Scientist: The target is a DNA-binding protein from Hyphomicrobiales: MSETQKLLREIEEFVRVSPMSETTFGRKAVNDGKLVPRLRAGGSVTLEKAADIRRFIAANAATVAGHSPAVSANRDAEITGGAA

The starting nanobody, numbered sequentially like the target, is: QVQLQESGGGLVQAGGSLRLSCAASGGTSSIKAVGWFRQAPGKEREFVAASRWDKGYTYYADSVRGRFTISRDNAKNTVYLEMNSLKPEDTAVYYCAADTDGGGSATDPEDYDFWGQGTQVTVSS

Here is the predicted structure of the unmutated complex.
């Protein structure tokens, strides 16, 4: 697995459970809201930006470590069934 | 457009419980995330709890984890914040907020489009 593929996998796992979207992740981590789509399309980042991305993930780890499954006020409403 | 109205605030003794409600109207099926924030006098507005219904996860500030629960009743278009084991430090105006675009962060107040007017919670010792 390439270094870029390893980084993309790290980003995707963090964003999956994170309160932020991929767009917000890119914007807050490296000022690039298109970061994740670009990496999926075969793009790359400098070593400096890769370090910034990993530093951002580490700084936000506590927030995602505290995530929990969504809770419905009644049992017939599930998050996977969507809104109303 | 989405409109939000909080209720359920009041005066309660330390160790007590309250359940806040956030009644939503107007375009409620478009809501992707709901958050609760609070502001105490002389302090900045702080994150309390949020749910990203599009991801199926909830998030809590460390200071409330295990004591507060955010939940949703789709039939009533209402989001709740159940607050247990209340402490004087929980005294604040509590605001609910809704995001309909899904492009931001659920813990960041700047990423919410719609806000309620707030409800006061006062916890006496």
């Amino acid at each position: 697995m390439s270094e870029t593929q390893k980084l993309l996998r790290e980003i995707e796992e963090f964003v999956r459970v994170s309160p932020m979207s991929e767009t917000t992740f890119g914007r807050k981590a490296v000022n690039d809201g298109k970061l994740v789509p670009r990496l999926r399309a075969g793009g790359s980042v400098t070593l400096e930006k890769a370090a910034d991305i990993r530093r951002f993930i580490a700084a936000n780890a506590a927030t995602v470590a505290g995530h929990s499954p969504a809770v419905s006020a009644n049992r017939d409403a599930e998050i996977t069934g969507g809104a109303a | 457009q989405v409109q939000l109205q909080e209720s359920g605030g009041g005066l309660v003794q330390a160790g007590g419980s309250l359940r806040l409600s956030c009644a939503a109207s107007g375009g409620t099926s478009s809501i992707k995330a709901v958050g609760w924030f609070r502001q105490a006098p002389g302090k900045e507005r702080e994150f309390v709890a949020a749910s990203r219904w599009d991801k199926g996860y909830t998030y809590y500030a460390d200071s409330v984890r295990g004591r507060f629960t955010i939940s949703r009743d789709n039939a009533k278009n209402t989001v709740y914040l159940e607050m247990n084991s209340l402490k004087p430090e929980d005294t604040a105006v509590y605001y609910c907020a809704a995001d309909t675009d899904g492009g931001g962060s659920a813990t960041d107040p700047e990423d919410y489009d719609f806000w309620g007017q707030g409800t006061q919670v006062t916890v006496s010792s």

Where is the site?

Colleague: It spans the target's Val15 to Lys28, two helical stretches joined by a loop, and Thr63 to Asn74, a helix running into a loop. All structures and outcomes here are predictions, with no measured affinities behind them.

Scientist: The start has no reliable pose, so no contacts to go on. What about Gly103 to Glu in its CDR3?

Colleague: That candidate scores far above the start and becomes the best design so far. Glu103 hydrogen-bonds to target Thr23 and, through backbone, to Ser21 and Thr24. A polar side chain replacing flexible glycine may settle the loop.

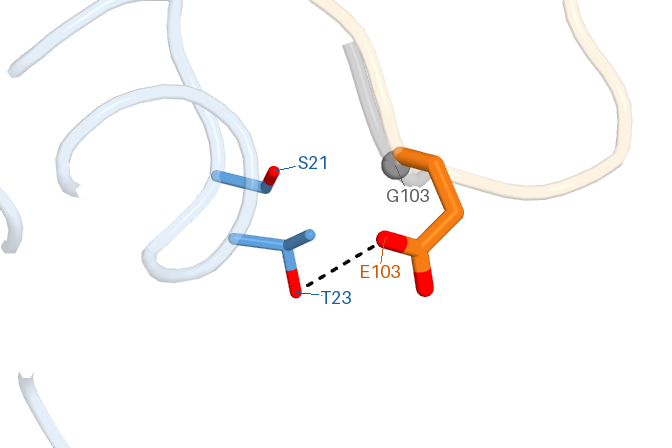
Gly103 to Glu near target Ser21 and Thr23, with the old side chain gray, the new orange and target residues blue. Each close-up shows one of several predicted models, with close polar atoms joined by dashes; a bond that most other predictions lack is treated as absent in the text.

Scientist: Next come Gly56 to Ile, Thr58 to Ser and Tyr59 to Trp in CDR2, plus Ser105 to Gly. The first two graze the target around Ser68, Tyr59 lies against target Val17 to Pro19, and Ser105 against target Met20.

Colleague: The calculation disfavors the set. CDR2 gains backbone hydrogen bonds to target Ser68 and Ala70, but CDR3 loses those to Pro19 and Ser21, which may cost more.

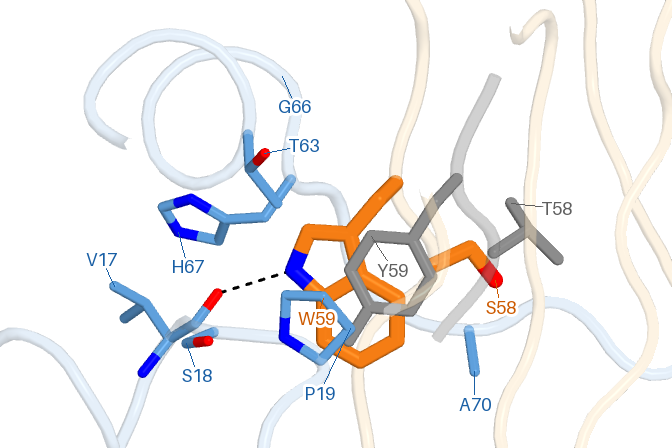
Tyr59 to Trp and Thr58 to Ser, with target Val17, Pro19 and His67.

Scientist: And Tyr59 to Trp with Ser105 to Asp, from those same contacts?

Colleague: The pair is computed to be favorable and is kept. Trp59 extends its packing to target Thr63 and His67, while Asp105 adds a salt bridge to target Lys28. Either could supply the gain.

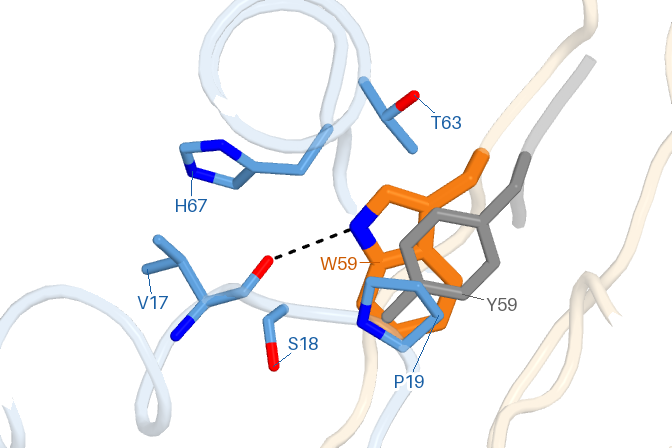
Tyr59 to Trp, with target Val17, Pro19, Thr63 and His67.

Scientist: What of Thr58 to Ser with Thr107 to Ile? Thr58 now pairs backbones with target Ser68, and Thr107 rests on target Pro19.

Colleague: This scores above the best design so far and replaces it. The contacts are unchanged and don't explain why, though isoleucine may suit the nonpolar proline ring better.

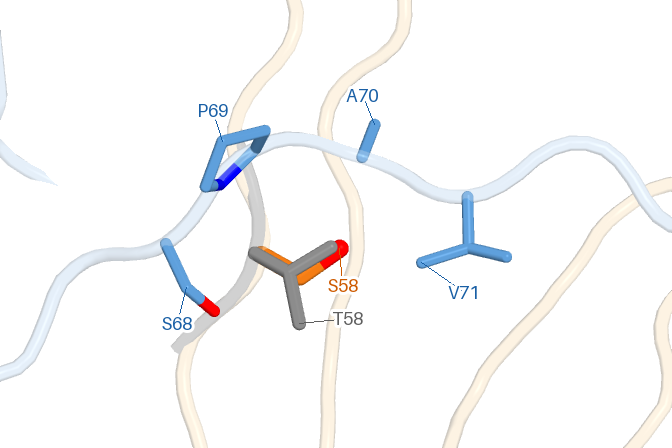
Thr58 to Ser, with target Ser68 to Val71.

Scientist: Consider Lys55 to Arg, Trp59 to Tyr, Asp105 to Gln and Ala106 to Ile. Lys55 hydrogen-bonds to the target backbone at Val15, Ser18 and Met20. Trp59 and Ala106 touch target Pro19, and Asp105 pairs with Lys28.

Colleague: Together they are strongly disfavored, leaving no reliable pose. Several anchors change at once, so none can be singled out.

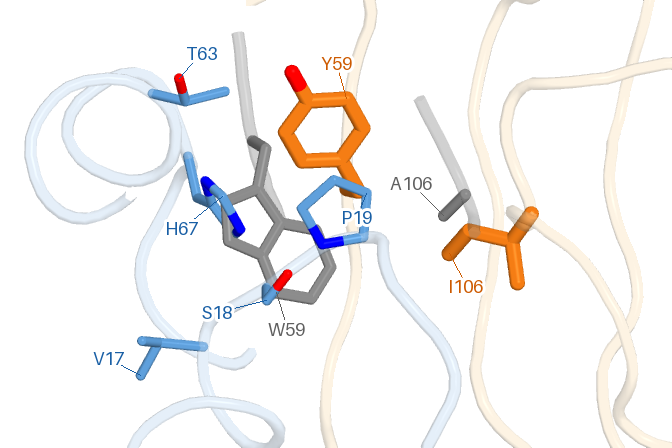
Trp59 to Tyr and Ala106 to Ile, with target Val17, Ser18 and Pro19.

Scientist: How about Tyr57 to His? The tyrosine sits against target Val17 and His67.

Colleague: It is computed to be unfavorable. Histidine keeps His67 but loses Val17, probably because its smaller, more polar ring cannot cover both.

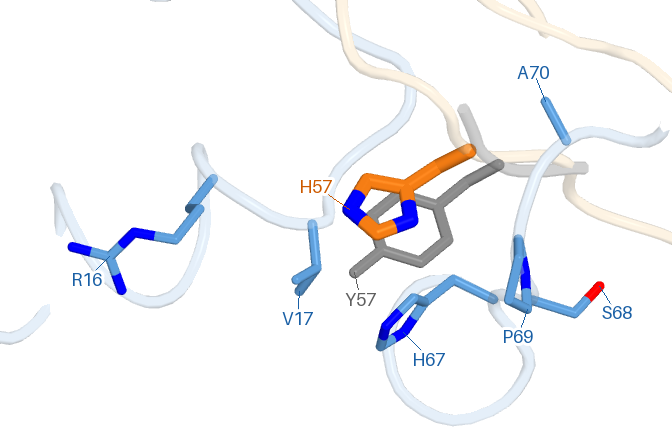
Tyr57 to His, with target Val17 and His67.

Scientist: Gly56 and Ser58 pair backbones with target Ala70 and Ser68. What happens with Gly56 to Trp and Ser58 to Asn?

Colleague: The candidate scores far below the best design so far. Both bonds survive, and Trp56 reaches target Arg75, but binder Asp111 loses its salt bridge to target Lys28. The added bulk may shift the binder.

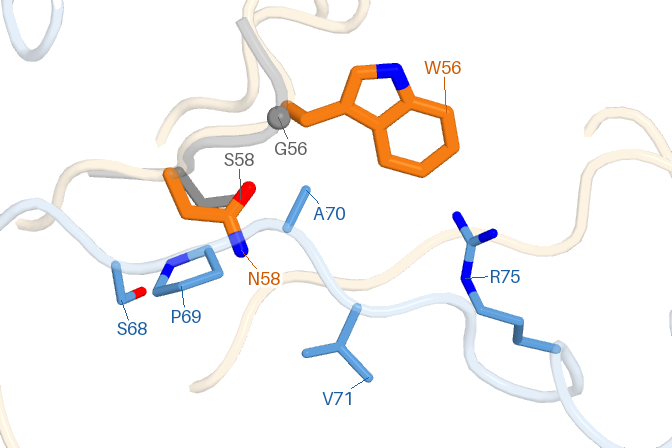
Gly56 to Trp and Ser58 to Asn, with target Ser68, Ala70 and Arg75.

Scientist: And Gly56 to Arg with Gly104 to Asn? Their backbones bond to target Ala70 and Ser21, respectively.

Colleague: The calculation disfavors them. Both bonds remain, and binder Glu103 merely changes how it bonds to Ser21, so the contacts offer little explanation.

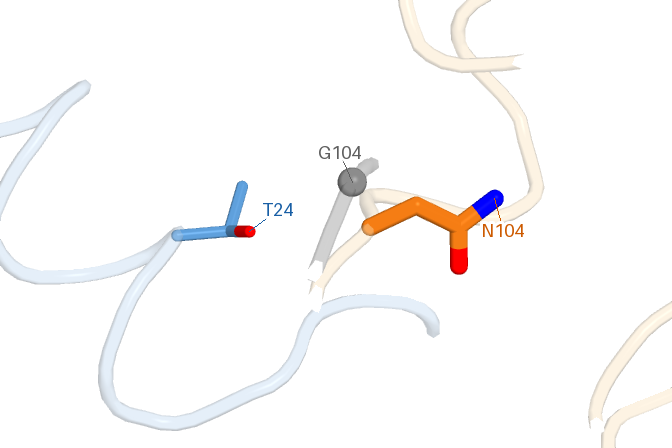
Gly104 to Asn, with target Thr24.

Scientist: Take Gly56 to Val alone, at that Ala70 contact.

Colleague: It is computed to be very unfavorable, although the bond persists and contacts appear elsewhere. Perhaps this turn needs a backbone shape that glycine adopts most easily, which would also fit the Ile, Trp and Arg candidates.

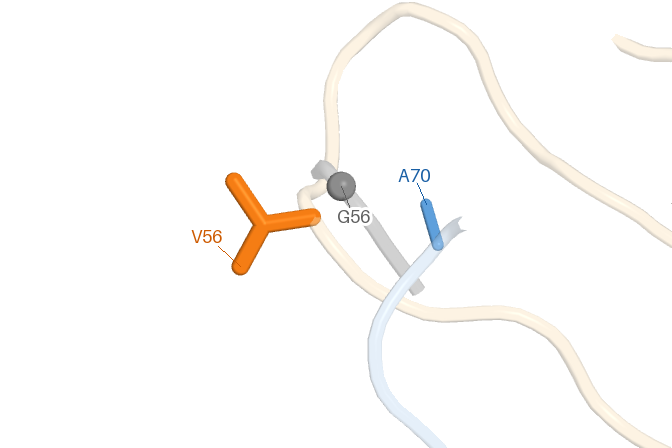
Gly56 to Val, with target Ala70.

Scientist: Now Lys32 to Tyr in CDR1, Tyr57 to Trp, Asp111 to Tyr and Asp113 to Lys. Lys32 and Asp113 have no stable partners, Tyr57 touches target Val17 and His67, and Asp111 forms salt bridges with target Arg27 and Lys28.

Colleague: The calculation favors the set, and it carries forward. Trp57 adds packing on target Ser68 and Pro69 and a hydrogen bond to the Arg16 backbone. Tyr111 lies against target Thr24 and Lys28 and hydrogen-bonds to Arg27, while Tyr32 and Lys113 find no lasting partners. Broader aromatic contact plausibly outweighs the lost salt bridges, but the credit can't be divided.

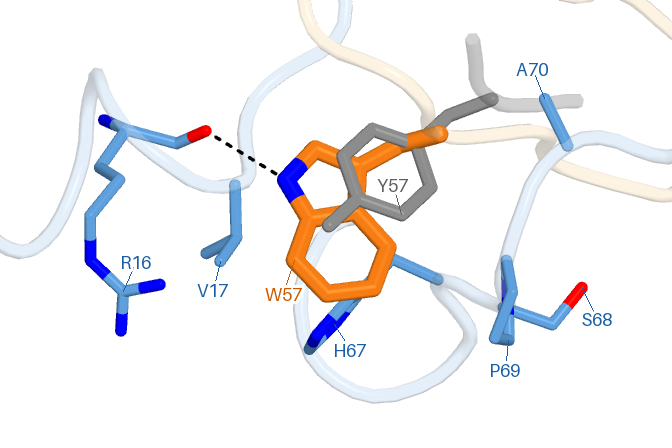
Tyr57 to Trp, with target Arg16, Val17, His67 and Pro69.

Scientist: What about Asp105 to Leu, where the aspartate meets target Met20 and Lys28?

Colleague: It scores far below the best design so far, with no dependable pose. Serine supported a pose without any charge, so leucine's nonpolar bulk probably matters as well as the missing salt bridge.

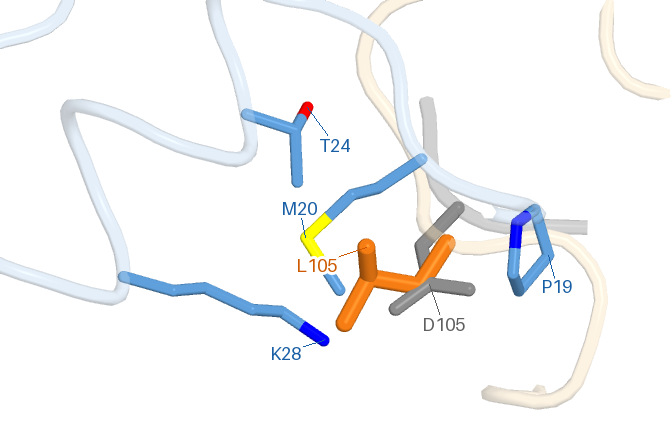
Asp105 to Leu, overlaid on the earlier pose, with target Met20 and Lys28.

Scientist: Then Lys55 to Tyr with Asp108 to Val? Lys55 holds the target backbone at Val15, Ser18 and Met20, and Asp108 pairs with target Lys28.

Colleague: These are heavily disfavored, and no clear pose emerges. Tyrosine likely cannot imitate a lysine amine among backbone carbonyls, and valine cannot form a salt bridge. Either loss might suffice.

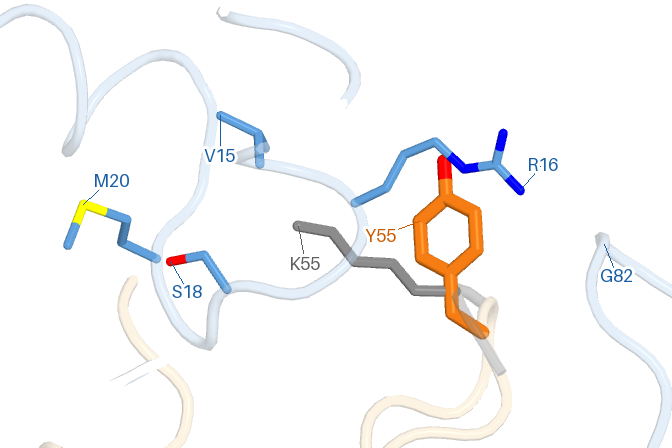
Lys55 to Tyr, with target Val15, Ser18 and Met20.

Scientist: Suppose Gly102 to Tyr accompanies Asp105 to Leu. Gly102 brushes target Ser21, and Asp105 has its Met20 and Lys28 contacts.

Colleague: That is computed to be very unfavorable, without a settled pose. Leu105 does this alone, so we learn little about Tyr102.

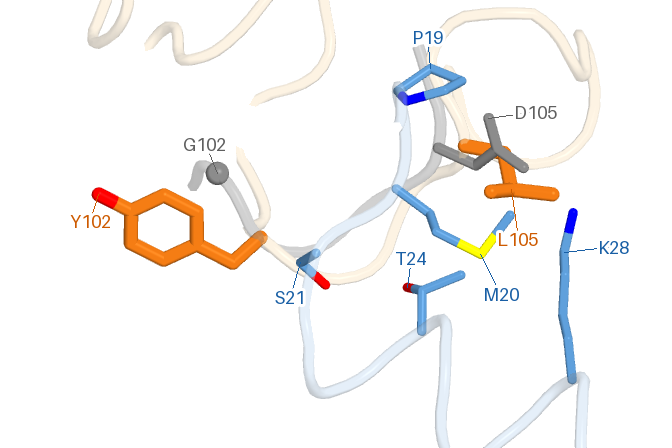
Gly102 to Tyr and Asp105 to Leu, overlaid on the earlier pose, with target Ser21 and Lys28.

Scientist: How do Ser58 to Asn and Asp105 to Lys fare, at the contacts with target Ser68 and Lys28?

Colleague: They score far below the best design so far, and the pose becomes uncertain. Repulsion between binder Lys105 and target Lys28 is a likely cause, though Asn58 may contribute.

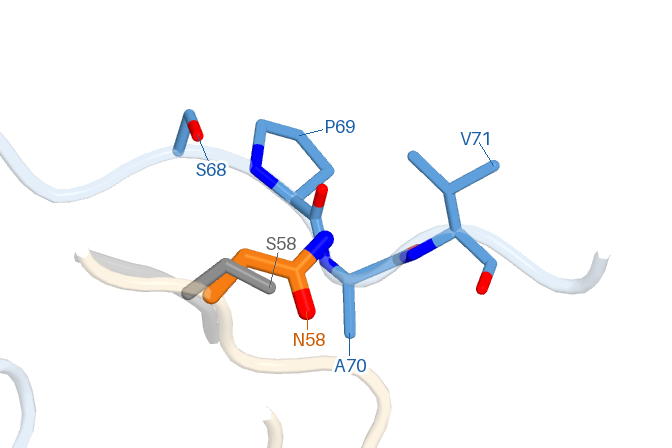
Ser58 to Asn, overlaid on the earlier pose, with target Ser68 to Val71.

Scientist: Next are Trp57 to Phe, Ser58 to His, Gly102 to Leu and Ile107 to Asn. In order, they currently touch the target around Arg16 and His67, at Ser68, lightly at Ser21, and at Pro19.

Colleague: The calculation strongly disfavors them. Phe57 keeps the packing but has no donor for the Arg16 backbone, and polar Asn107 now faces Pro19. Binder contacts with target Thr63 and Ala73 also disappear, so the cost may be shared.

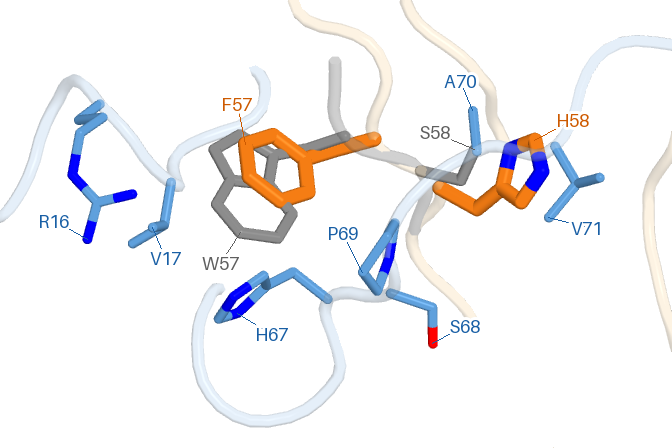
Trp57 to Phe and Ser58 to His, with target Arg16, His67 and Ser68.

Scientist: And Ser58 to Thr alone, at the backbone bond with target Ser68?

Colleague: It scores about level, so serine stays. The bond is preserved and needs no particular side chain. This suggests Ile107 supplied the earlier gain when the two positions changed together.

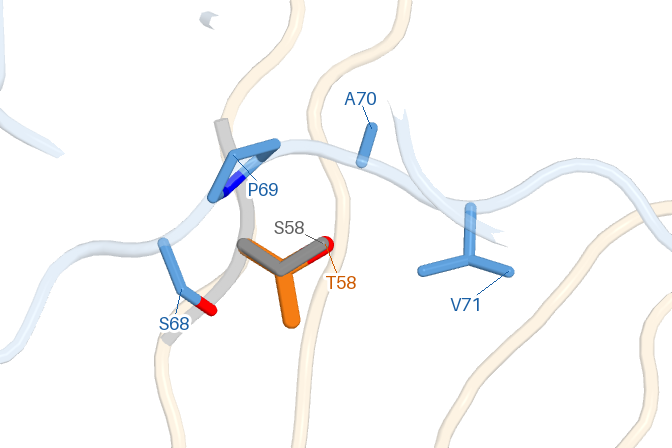
Ser58 to Thr, with target Ser68 to Val71.

Scientist: What about Gly102 to Asn with Asp105 to Thr? Gly102 skims target Ser21, and Asp105 engages target Met20 and Lys28.

Colleague: The pair is computed to be very unfavorable. Thr105 keeps Met20 but loses Lys28, and binder Glu103 gives up its bonds to target Ser21 and Thr23 while pairing with Arg27. CDR3 seems to rearrange, and either replacement could be responsible.

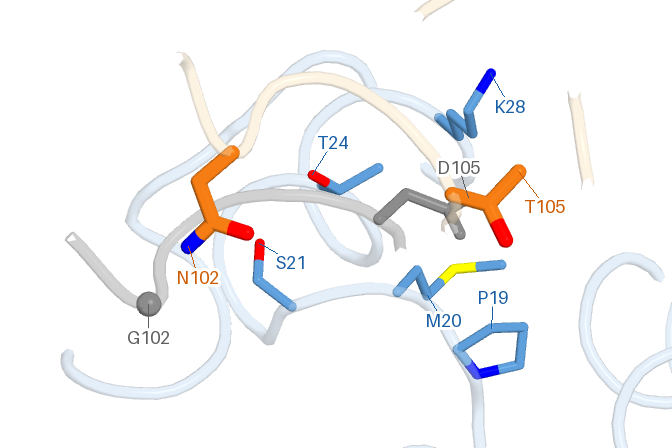
Gly102 to Asn and Asp105 to Thr, with target Met20, Ser21 and Lys28.

Scientist: Which design comes out best overall?

Colleague: The one carrying Tyr32, Trp57, Ser58, Trp59, Glu103, Asp105, Ile107, Tyr111 and Lys113. It scores far above the start, with a confidently predicted interface: QVQLQESGGGLVQAGGSLRLSCAASGGTSSIYAVGWFRQAPGKEREFVAASRWDKGWSWYADSVRGRFTISRDNAKNTVYLEMNSLKPEDTAVYYCAADTDGEGDAIDPEYYKFWGQGTQVTVSS

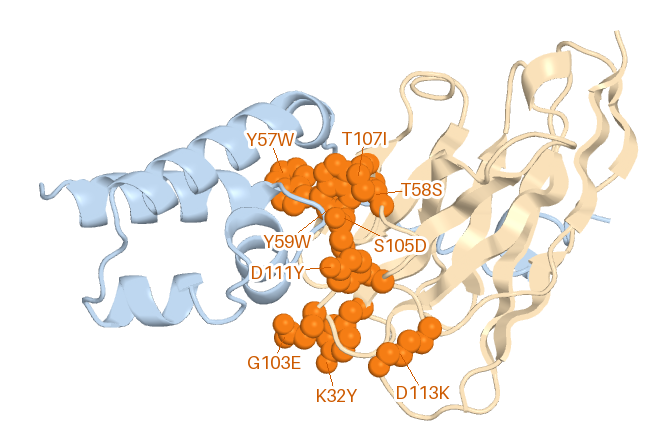
The final complex, with the target pale blue, the binder pale orange and side chains that differ from the start as orange spheres.

Scientist: So what does this target want from a binder?

Colleague: In CDR2, the predictions favor glycine at 56 and serine or threonine at 58, pairing backbones with target Ala70 and Ser68. They favor large aromatics at 57 and 59, against target Val17 and His67, and retain Lys55 for the target backbone. Binder framework residues extend the interface along target Val71 to Asn74.

In CDR3, they favor Glu103 by target Thr23, small Gly104 and Ala106 bonding to the target backbone, and nonpolar Ile107 on target Pro19. Acidic side chains at 105 and 108 meet target Lys28, with Tyr111 alongside.

The clearest things to avoid are a side chain at 56, histidine at 57 and leucine at 105. The predictions also disfavor a positive charge at 105, enlarging Gly102 and replacing Lys55, though those appear only alongside other replacements.